# Mutating a nanobody against a Methylomonas phosphate ABC transporter substrate-binding protein

The surface covered by this nanobody lay on the phosphate ABC transporter substrate-binding protein from Methylomonas. It comprised a strand near the C-terminus, neighbouring helices and loops, and the N-terminal segment.

Target sequence: MLWLDTGTAQPRIAVIVHPDSSFTDLSQKQVVDIYMGRLLSLPNNHIPLPLDQQGGSPLREHFYETLTEKPLAQINAYWARLMFSGRATPPRMLPDSFSVLQAVSQNRDAIGYVEEDKVTAAVRVLFYIE

Starting nanobody: QVQLQESGGGLVQPGGSLRLSCAASGFTSGTYSMNWVRQAPGEGREWVSSIRDNRDSTYYADSVKGRFTIARDNVKNTLYLLMDSLKSDDTAVYYCARRPRITFPGEPDKVSWGQGTQVTVSS

The predicted pose of the binder on its target:
């Protein structure tokens, strides 16, 4: 263990895709745009399926605040506005990280995020979030 | 490229206090956290404290919680670690580290490290 010990720091978040995913080289910005409903399709007509954690999850809060640099309250307000206007559909919420892993392992277009220590060989990590 | 220069280490008695500083200079882009990491002789590096670009987001290892305070001065581009109630277990080289908040598997670690400053707590 190089520098992470016990304490208040959360484990890293792994952003995951199917091992045979069409999304081999997604940038941080592309993942942000997918999760914020700004990027609805990728080259070669692949349509990403972003998967989300439960609304009360500390993992979800950490994910959005790190990627967007905005408080989660602002993210929730952003989505409420887009949903009210009918302009976009938010990422699909799943009940826990095991459900996210299962969905990603079964769908080449899925993108999800889970705790780093729950990653298995059934998925591939795009990047880690501290 | 970022350059980090720590200062403020020294010899102190148990129960004493020190303030470490880390001056940052050079070009910076992206989102990063600033961190204090320590390494005692013959041991691996141990994370101590972090602060994100937003100064309201501070984090501490359990071993230092309530005793150490991390702070950042964005005008001076300087990171601080105020250490109170020092114990012999706190003896280590303390490093300032600037770490990207996003890391990719299989790529070189993009953490920028300072040279370290020695803190010795001894009676």
């Amino acid at each position: 263990m190089l520098w992470l010990d016990t304490g208040t720091a959360q484990p890293r978040i792994a952003v995951i895709v199917h091992p045979d995913s069409s999304f081999t080289d997604l940038s941080q910005k592309q993942v942000v745009d997918i999760y914020m409903g700004r990027l609805l399709s990728l080259p070669n007509n692949h349509i990403p399926l972003p998967l989300d954690q439960q609304g009360g999850s500390p993992l979800r809060e950490h994910f959005y605040e790190t990627l967007t640099e905005k408080p989660l309250a602002q993210i929730n307000a952003y989505w409420a506005r887009l949903m009210f206007s009918g302009r976009a559909t938010p990422p699909r919420m799943l009940p826990d990280s095991f459900s996210v892993l299962q969905a990603v392992s079964q769908n080449r277009d899925a993108i999800g995020y889970v705790e780093e220590d729950k990653v298995t060989a059934a998925v591939r990590v795009l990047f880690y979030i501290e | 490229q970022v350059q980090l220069q720590e200062s403020g280490g020294g010899l102190v008695q148990p129960g004493g206090s020190l303030r470490l500083s880390c001056a940052a200079s050079g070009f910076t882009s992206g989102t990063y956290s600033m961190n204090w990491v320590r390494q005692a002789p013959g041991e691996g590096r141990e994370w101590v404290s972090s602060i994100r670009d937003n100064r309201d987001s501070t984090y501490y290892a359990d071993s230092v919680k309530g005793r150490f305070t991390i702070a950042r001065d964005n005008v001076k581009n300087t990171l601080y670690l105020l250490m109170d109630s020092l114990k012999s277990d706190d003896t280590a080289v303390y490093y300032c580290a600037r770490r990207p908040r996003i890391t990719f598997p299989g790529e070189p670690d993009k953490v920028s490290w300072g040279q370290g400053t020695q803190v010795t707590v001894s009676s």

All structures and binding effects described here were computed, and none was measured in a laboratory. Residues are numbered sequentially along each chain, not by an antibody scheme, and belong to the nanobody unless assigned to the target. Each step was made on, and compared with, the reference: the best design up to that point.

## Step 1: tryptophan in place of Phe104

Enlarging this aromatic residue in CDR3 left predicted binding about the same. Neither version could be placed reliably on the target, so there were no contacts to compare, and the starting design remained the reference.

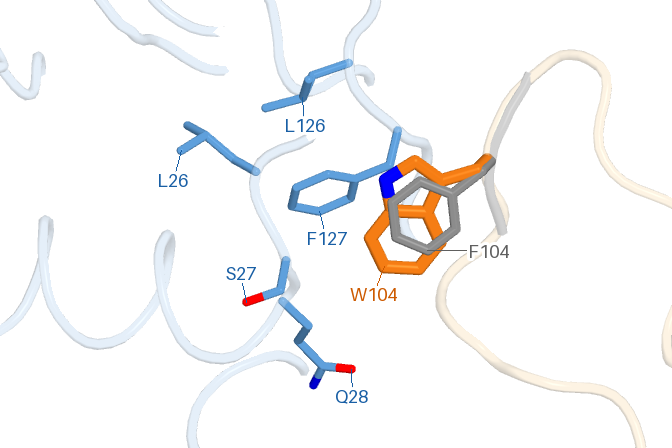
Tryptophan (orange) in place of Phe104 (gray), with target Leu26, Ser27, Gln28, Leu126 and Phe127 in blue. Only one of the repeated predictions is pictured each time, with dashes for its possible hydrogen bonds; some don't hold up in repeat predictions, and the text doesn't count them.

## Step 2: lysine in place of Thr31, glutamate in place of Arg101, threonine in place of Ile102

These mutations in CDR1 and CDR3 were predicted to diminish binding and were dropped. The nanobody's position stayed uncertain, leaving no structural explanation.

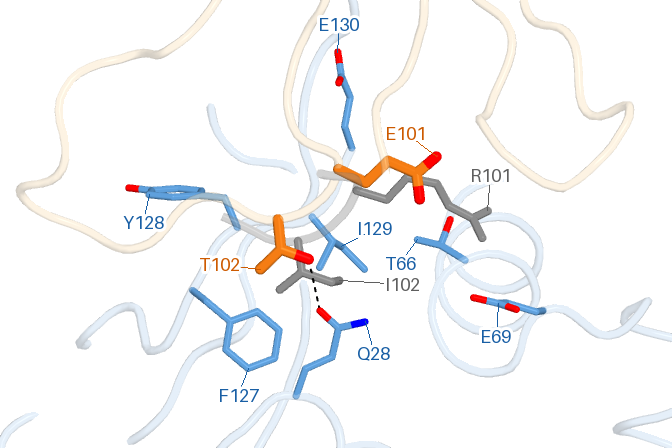
Glutamate and threonine in place of Arg101 and Ile102, near target Gln28, Thr66, Phe127 and Glu130.

## Step 3: tyrosine in place of Arg99, valine in place of Pro105

This CDR3 pair came out behind in the prediction and was discarded. Again no dependable complex emerged, and the two effects could not be separated.

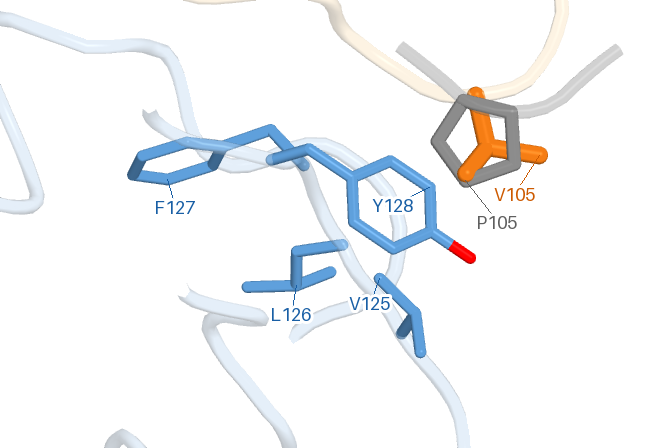
Valine in place of Pro105, beside target Val125 to Tyr128.

## Step 4: isoleucine in place of Thr103

The mutant was predicted to bind better and became the reference. CDR3 now had a defined position, with Ile103 forming a backbone-to-backbone hydrogen bond to target Tyr128 and resting against target Glu130. Isoleucine keeps threonine's strand-friendly branching but is larger and nonpolar, which may have helped the loop settle along the target strand.

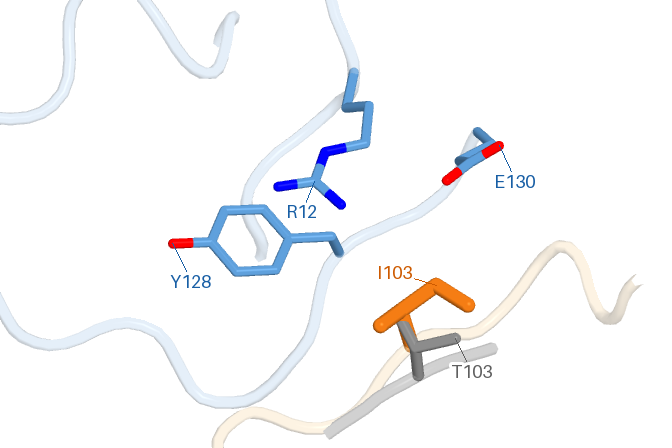
Isoleucine in place of Thr103, with target Arg12, Tyr128 and Glu130.

## Step 5: tryptophan in place of Phe104, valine in place of Pro105

Together these were predicted to boost binding greatly, and both were carried forward. Phe104 had touched only target Phe127, whereas the broader tryptophan also reached target Leu26, Ser27, Gln28 and Leu126. Val105 kept proline's contact with target Tyr128, added target Val125 and Leu126, and hydrogen-bonded backbone to backbone with the latter. Elsewhere, Tyr59 met target Ala9 and Ile102 met target Thr66.

Unlike proline, valine has a backbone NH and suits strand pairing. Neither mutation had brought a gain in steps 1 and 3, so their benefit probably depended on Ile103, on each other or on retaining Arg99.

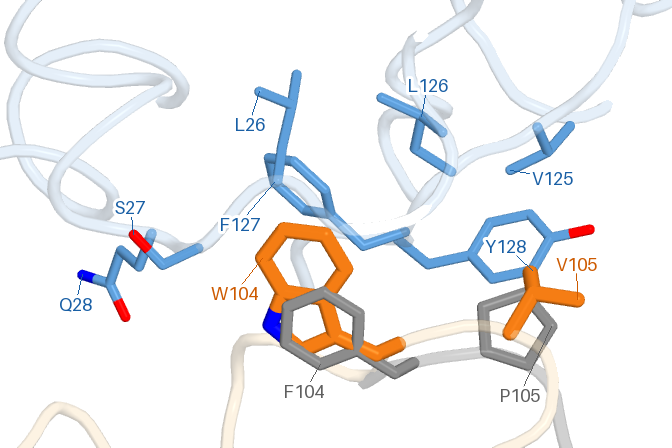
Tryptophan and valine in place of Phe104 and Pro105, with target Leu26 to Gln28 and Val125 to Tyr128.

## Step 6: serine in place of Arg52

With this CDR2 mutation the nanobody was predicted to bind worse, so the reference stood. Arginine had hydrogen-bonded to target Gln10, while serine, presumably too short, found no lasting partner. Arg99 also lost its contact with target Trp3.

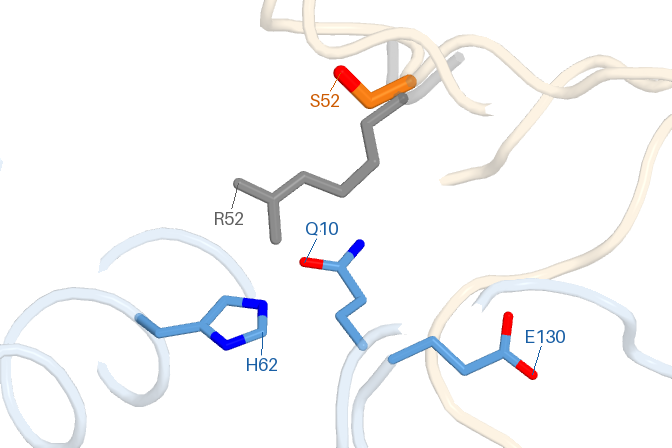
Serine in place of Arg52, with target Gln10, His62 and Glu130.

## Step 7: lysine in place of Arg101

Lysine came out behind in the prediction and was not kept. It still touched target Thr66 and paired with the backbone of target Glu130, but lost arginine's side-chain hydrogen bonds to both and its packing against the glutamate. The salt bridge from Arg99 to that glutamate also disappeared. Positive charge alone apparently could not replace arginine's flat, hydrogen-bonding guanidinium group.

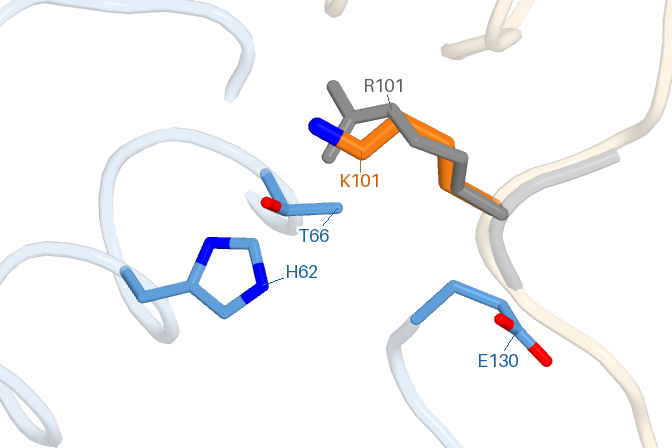
Lysine in place of Arg101, with target His62, Thr66 and Glu130.

## Step 8: arginine in place of Tyr59, threonine in place of Arg101

The combination was predicted to diminish binding and was set aside. In CDR2, Arg59 traded tyrosine's contacts with target Thr8 and Ala9 for a salt bridge to target Asp5. Thr101 retained only the backbone pairing with target Glu130, whose backbone also gained a hydrogen bond from Arg52. Given step 7, losing Arg101 was a plausible cause, though not an isolated one.

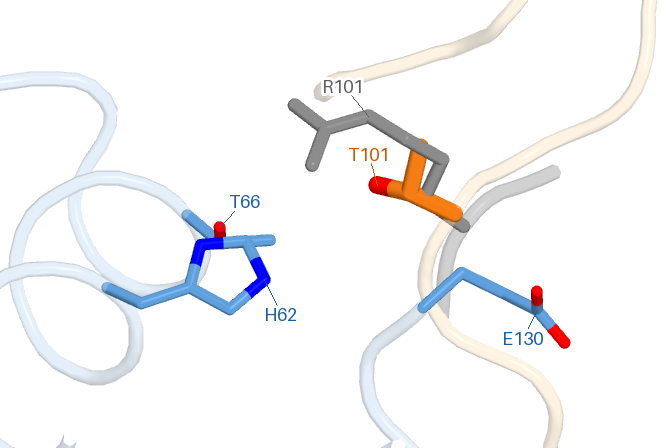
Threonine in place of Arg101, with target His62, Thr66 and Glu130.

## Step 9: tyrosine in place of Arg52, glycine in place of Asp56, arginine in place of Glu107

This design came out ahead in the prediction and became the reference. Tyr52 gave up arginine's hydrogen bond to target Gln10, instead lying against target Glu130 and hydrogen-bonding to it. In CDR3, Arg107 bonded to the backbone of target Leu26, where glutamate had made no stable contact. Position 56 had no regular partner before or after, and Trp104 lost touch with target Leu126.

Tyrosine offers both a ring and a hydroxyl, and arginine can donate to a backbone carbonyl. Either could have helped, but no mutation was tested alone.

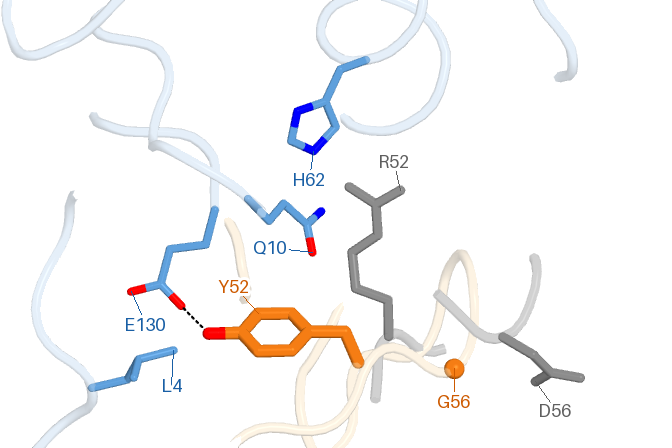
Tyrosine and glycine in place of Arg52 and Asp56, with target Leu4, Gln10, His62 and Glu130.

## Step 10: leucine in place of Tyr59, alanine in place of Ile103

The double mutant was predicted to bind far worse and was rejected. Tyr59 had by now rested on target Leu4, whereas leucine only grazed target Thr8. Ala103 preserved the backbone bond to target Tyr128 but no longer reached target Glu130. Losing side-chain packing at both sites probably accounted for the drop, in unknown shares.

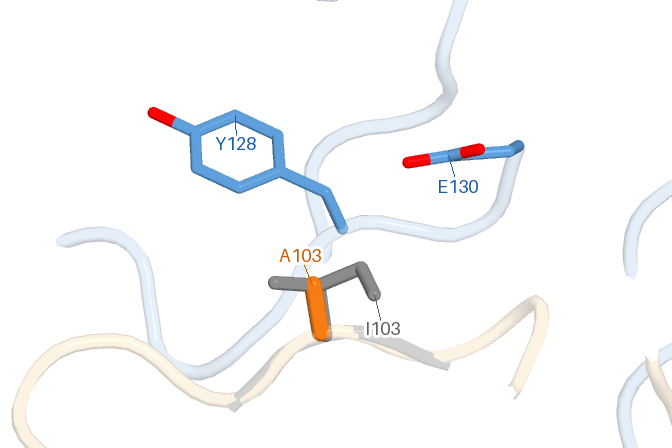
Alanine in place of Ile103, with target Tyr128 and Glu130.

## Step 11: serine in place of Asp53

This CDR2 mutation was predicted to diminish binding, so aspartate stayed. Neither residue consistently touched the target, suggesting an indirect effect. Arg101 lost its hydrogen bond to target Thr66, although the Thr31 backbone gained one to target Glu69, and Arg45 and Trp113 met target Met1.

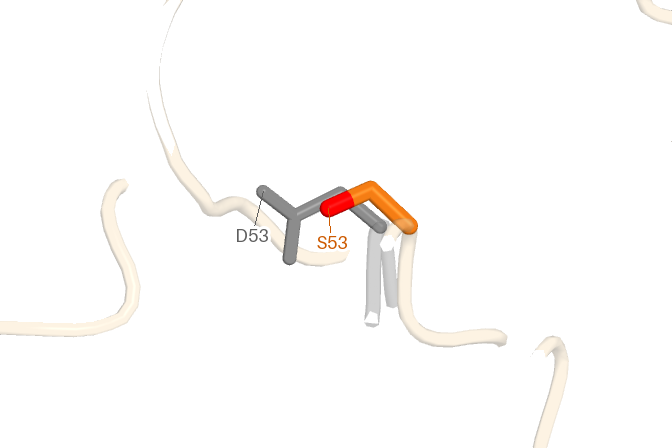
Serine in place of Asp53, with no target residue near enough to show.

## Step 12: serine in place of Asp53, isoleucine in place of Val111

The pair came out behind in the prediction and was dropped. Val111 in CDR3 had lain against target Trp3, a contact the bulkier isoleucine did not hold, and Ser53 merely brushed target Glu69. The nanobody shifted, forming hydrogen bonds from Thr31 to target Gln28 and the target Thr66 backbone, and from Asn54 to the target Glu65 backbone. These apparently did not compensate.

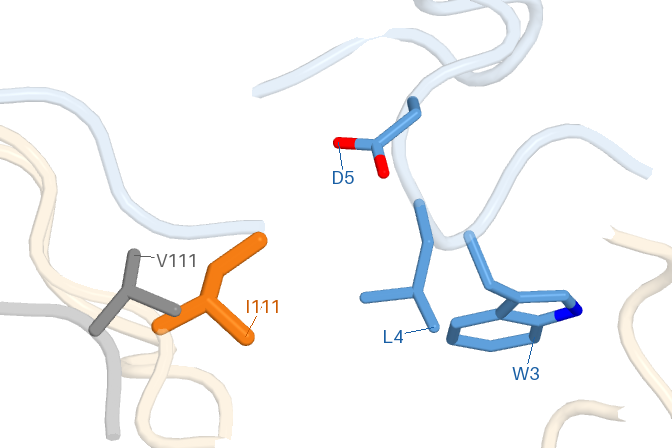
Isoleucine in place of Val111, with target Trp3, Leu4 and Asp5.

## Step 13: proline in place of Ser57

The proline variant was predicted to bind worse and was not retained. Position 57 had no persistent contact in either form, yet Arg55 lost its salt bridge to target Glu61 and Arg101 let go of target Thr66. Proline's restricted backbone may have reshaped CDR2 and disturbed its neighbours.

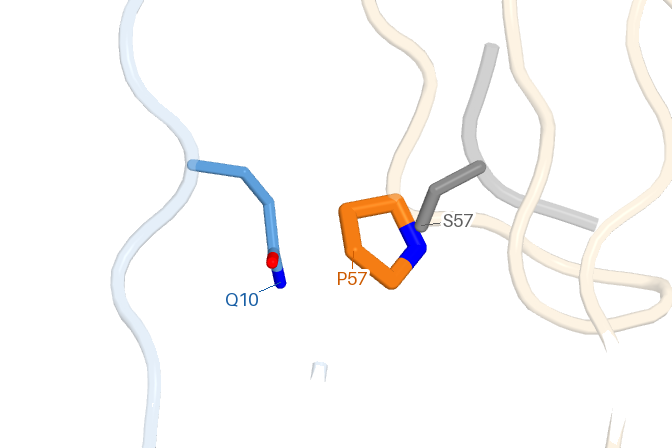
Proline in place of Ser57, near target Gln10.

## Step 14: lysine in place of Tyr59

The prediction put this mutant behind, and tyrosine stayed. Lysine lay against target Ala9 instead of target Leu4, which also lost its contact with Trp47. Thr31 gained a hydrogen bond to the backbone of target Thr66, while Arg101 lost its bond to that residue. An aromatic ring seemed better suited than a flexible, charged chain to holding the target's nonpolar N-terminal residues.

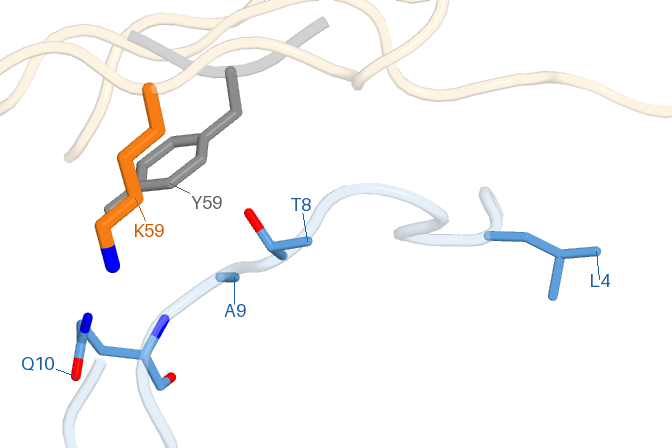
Lysine in place of Tyr59, with target Leu4, Thr8, Ala9 and Gln10.

## Step 15: serine in place of Gly30, glycine in place of Asn54

These mutations were predicted to diminish binding, and neither was kept. In CDR1, Ser30 skimmed target Glu69 just as glycine had, while Gly54 lost asparagine's faint contact with target His62. Trp47 again parted from target Leu4, which may have mattered more than these small local changes.

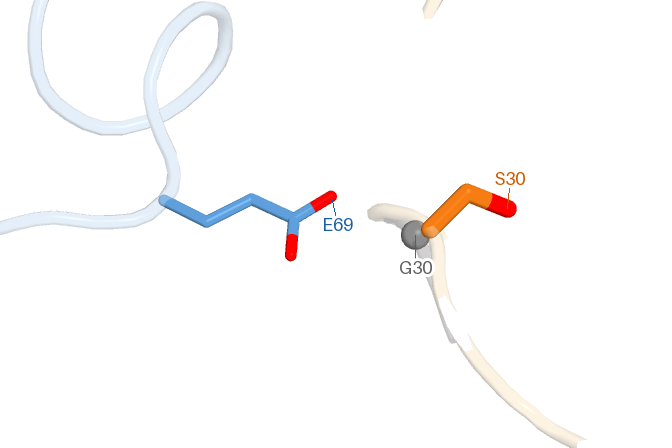
Serine in place of Gly30, beside target Glu69.

## Step 16: arginine in place of Gly30, asparagine in place of Arg107

This variant was predicted to bind worse, leaving the reference unchanged. Arg30 made fuller contact with target Glu69, and Trp104 regained target Leu126. However, the shorter Asn107 lost the hydrogen bond to the target Leu26 backbone, and Thr31 came away from target Thr66. Those losses may have outweighed the added packing.

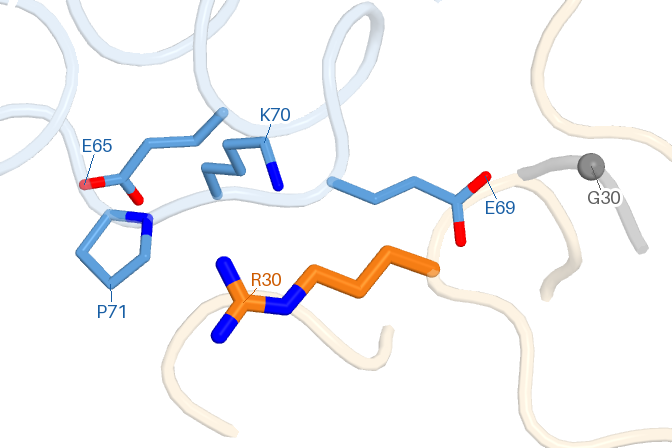
Arginine in place of Gly30, with the old nanobody overlaid on the new pose, near target Glu65, Glu69, Lys70 and Pro71.

## Step 17: serine in place of Gly30, serine in place of Asp53, proline in place of Ser57

The triple mutant probably came out behind in the prediction and was not adopted. None of the new residues held a target contact, and glycine's light touch on target Glu69 was gone. Thr31 separated from target Thr66 and, as in step 13, the salt bridge from Arg55 to target Glu61 broke.

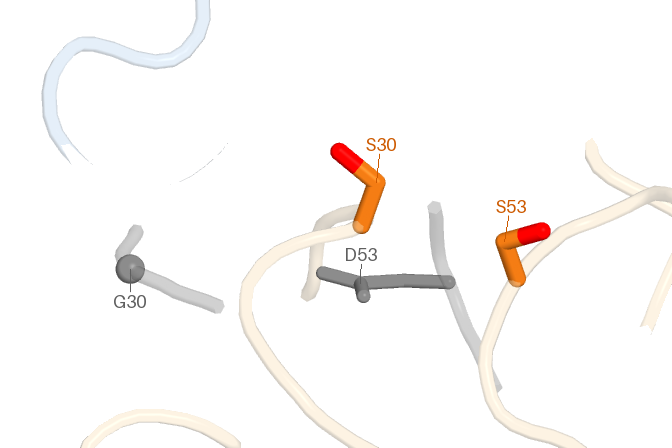
Serines in place of Gly30 and Asp53, with the old nanobody overlaid on the new pose and no target residue near enough to show.

## The design with Tyr52, Gly56, Ile103, Trp104, Val105 and Arg107

The best design was the reference from step 9, which also carried the mutations of steps 4 and 5. It was predicted to bind far better than the starting nanobody, with moderate confidence in the modelled interface.

Final sequence: QVQLQESGGGLVQPGGSLRLSCAASGFTSGTYSMNWVRQAPGEGREWVSSIYDNRGSTYYADSVKGRFTIARDNVKNTLYLLMDSLKSDDTAVYYCARRPRIIWVGRPDKVSWGQGTQVTVSS

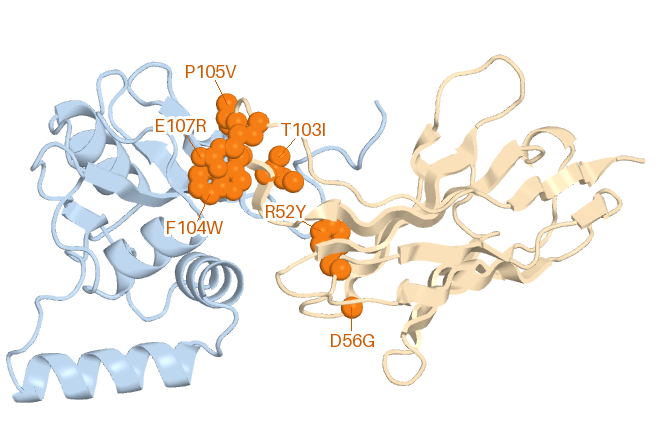
The whole final complex, with the target pale blue, the nanobody pale orange and the mutated side chains as orange spheres.

## What the predictions favoured

The predictions favoured a CDR3 running along the target's C-terminal strand, with the backbones of positions 101, 103 and 105 bonded to target Glu130, Tyr128 and Leu126. The preferred side chains were arginine at 101, bonding to target His62 and Thr66, branched nonpolar residues at 102, 103 and 105, and a broad aromatic at 104 against target Phe127 and Leu26 to Gln28.

Around this core, Tyr52 and Arg99 engaged target Glu130, Arg55 paired with target Glu61, and Arg107 reached the target Leu26 backbone. A largely nonpolar patch, including Val37, Trp47, Val111 and Trp113, held target Trp3, while the rings of Trp47 and Tyr59 covered target Leu4.

The predictions argued against replacing Arg101, even with lysine, and against serine at 52 or lysine at 59. Alanine at 103, isoleucine at 111 and asparagine at 107 appeared only in losing combinations. Asp53 and Ser57 were also better left alone: despite having no stable contacts themselves, their replacement disturbed modelled bonds elsewhere.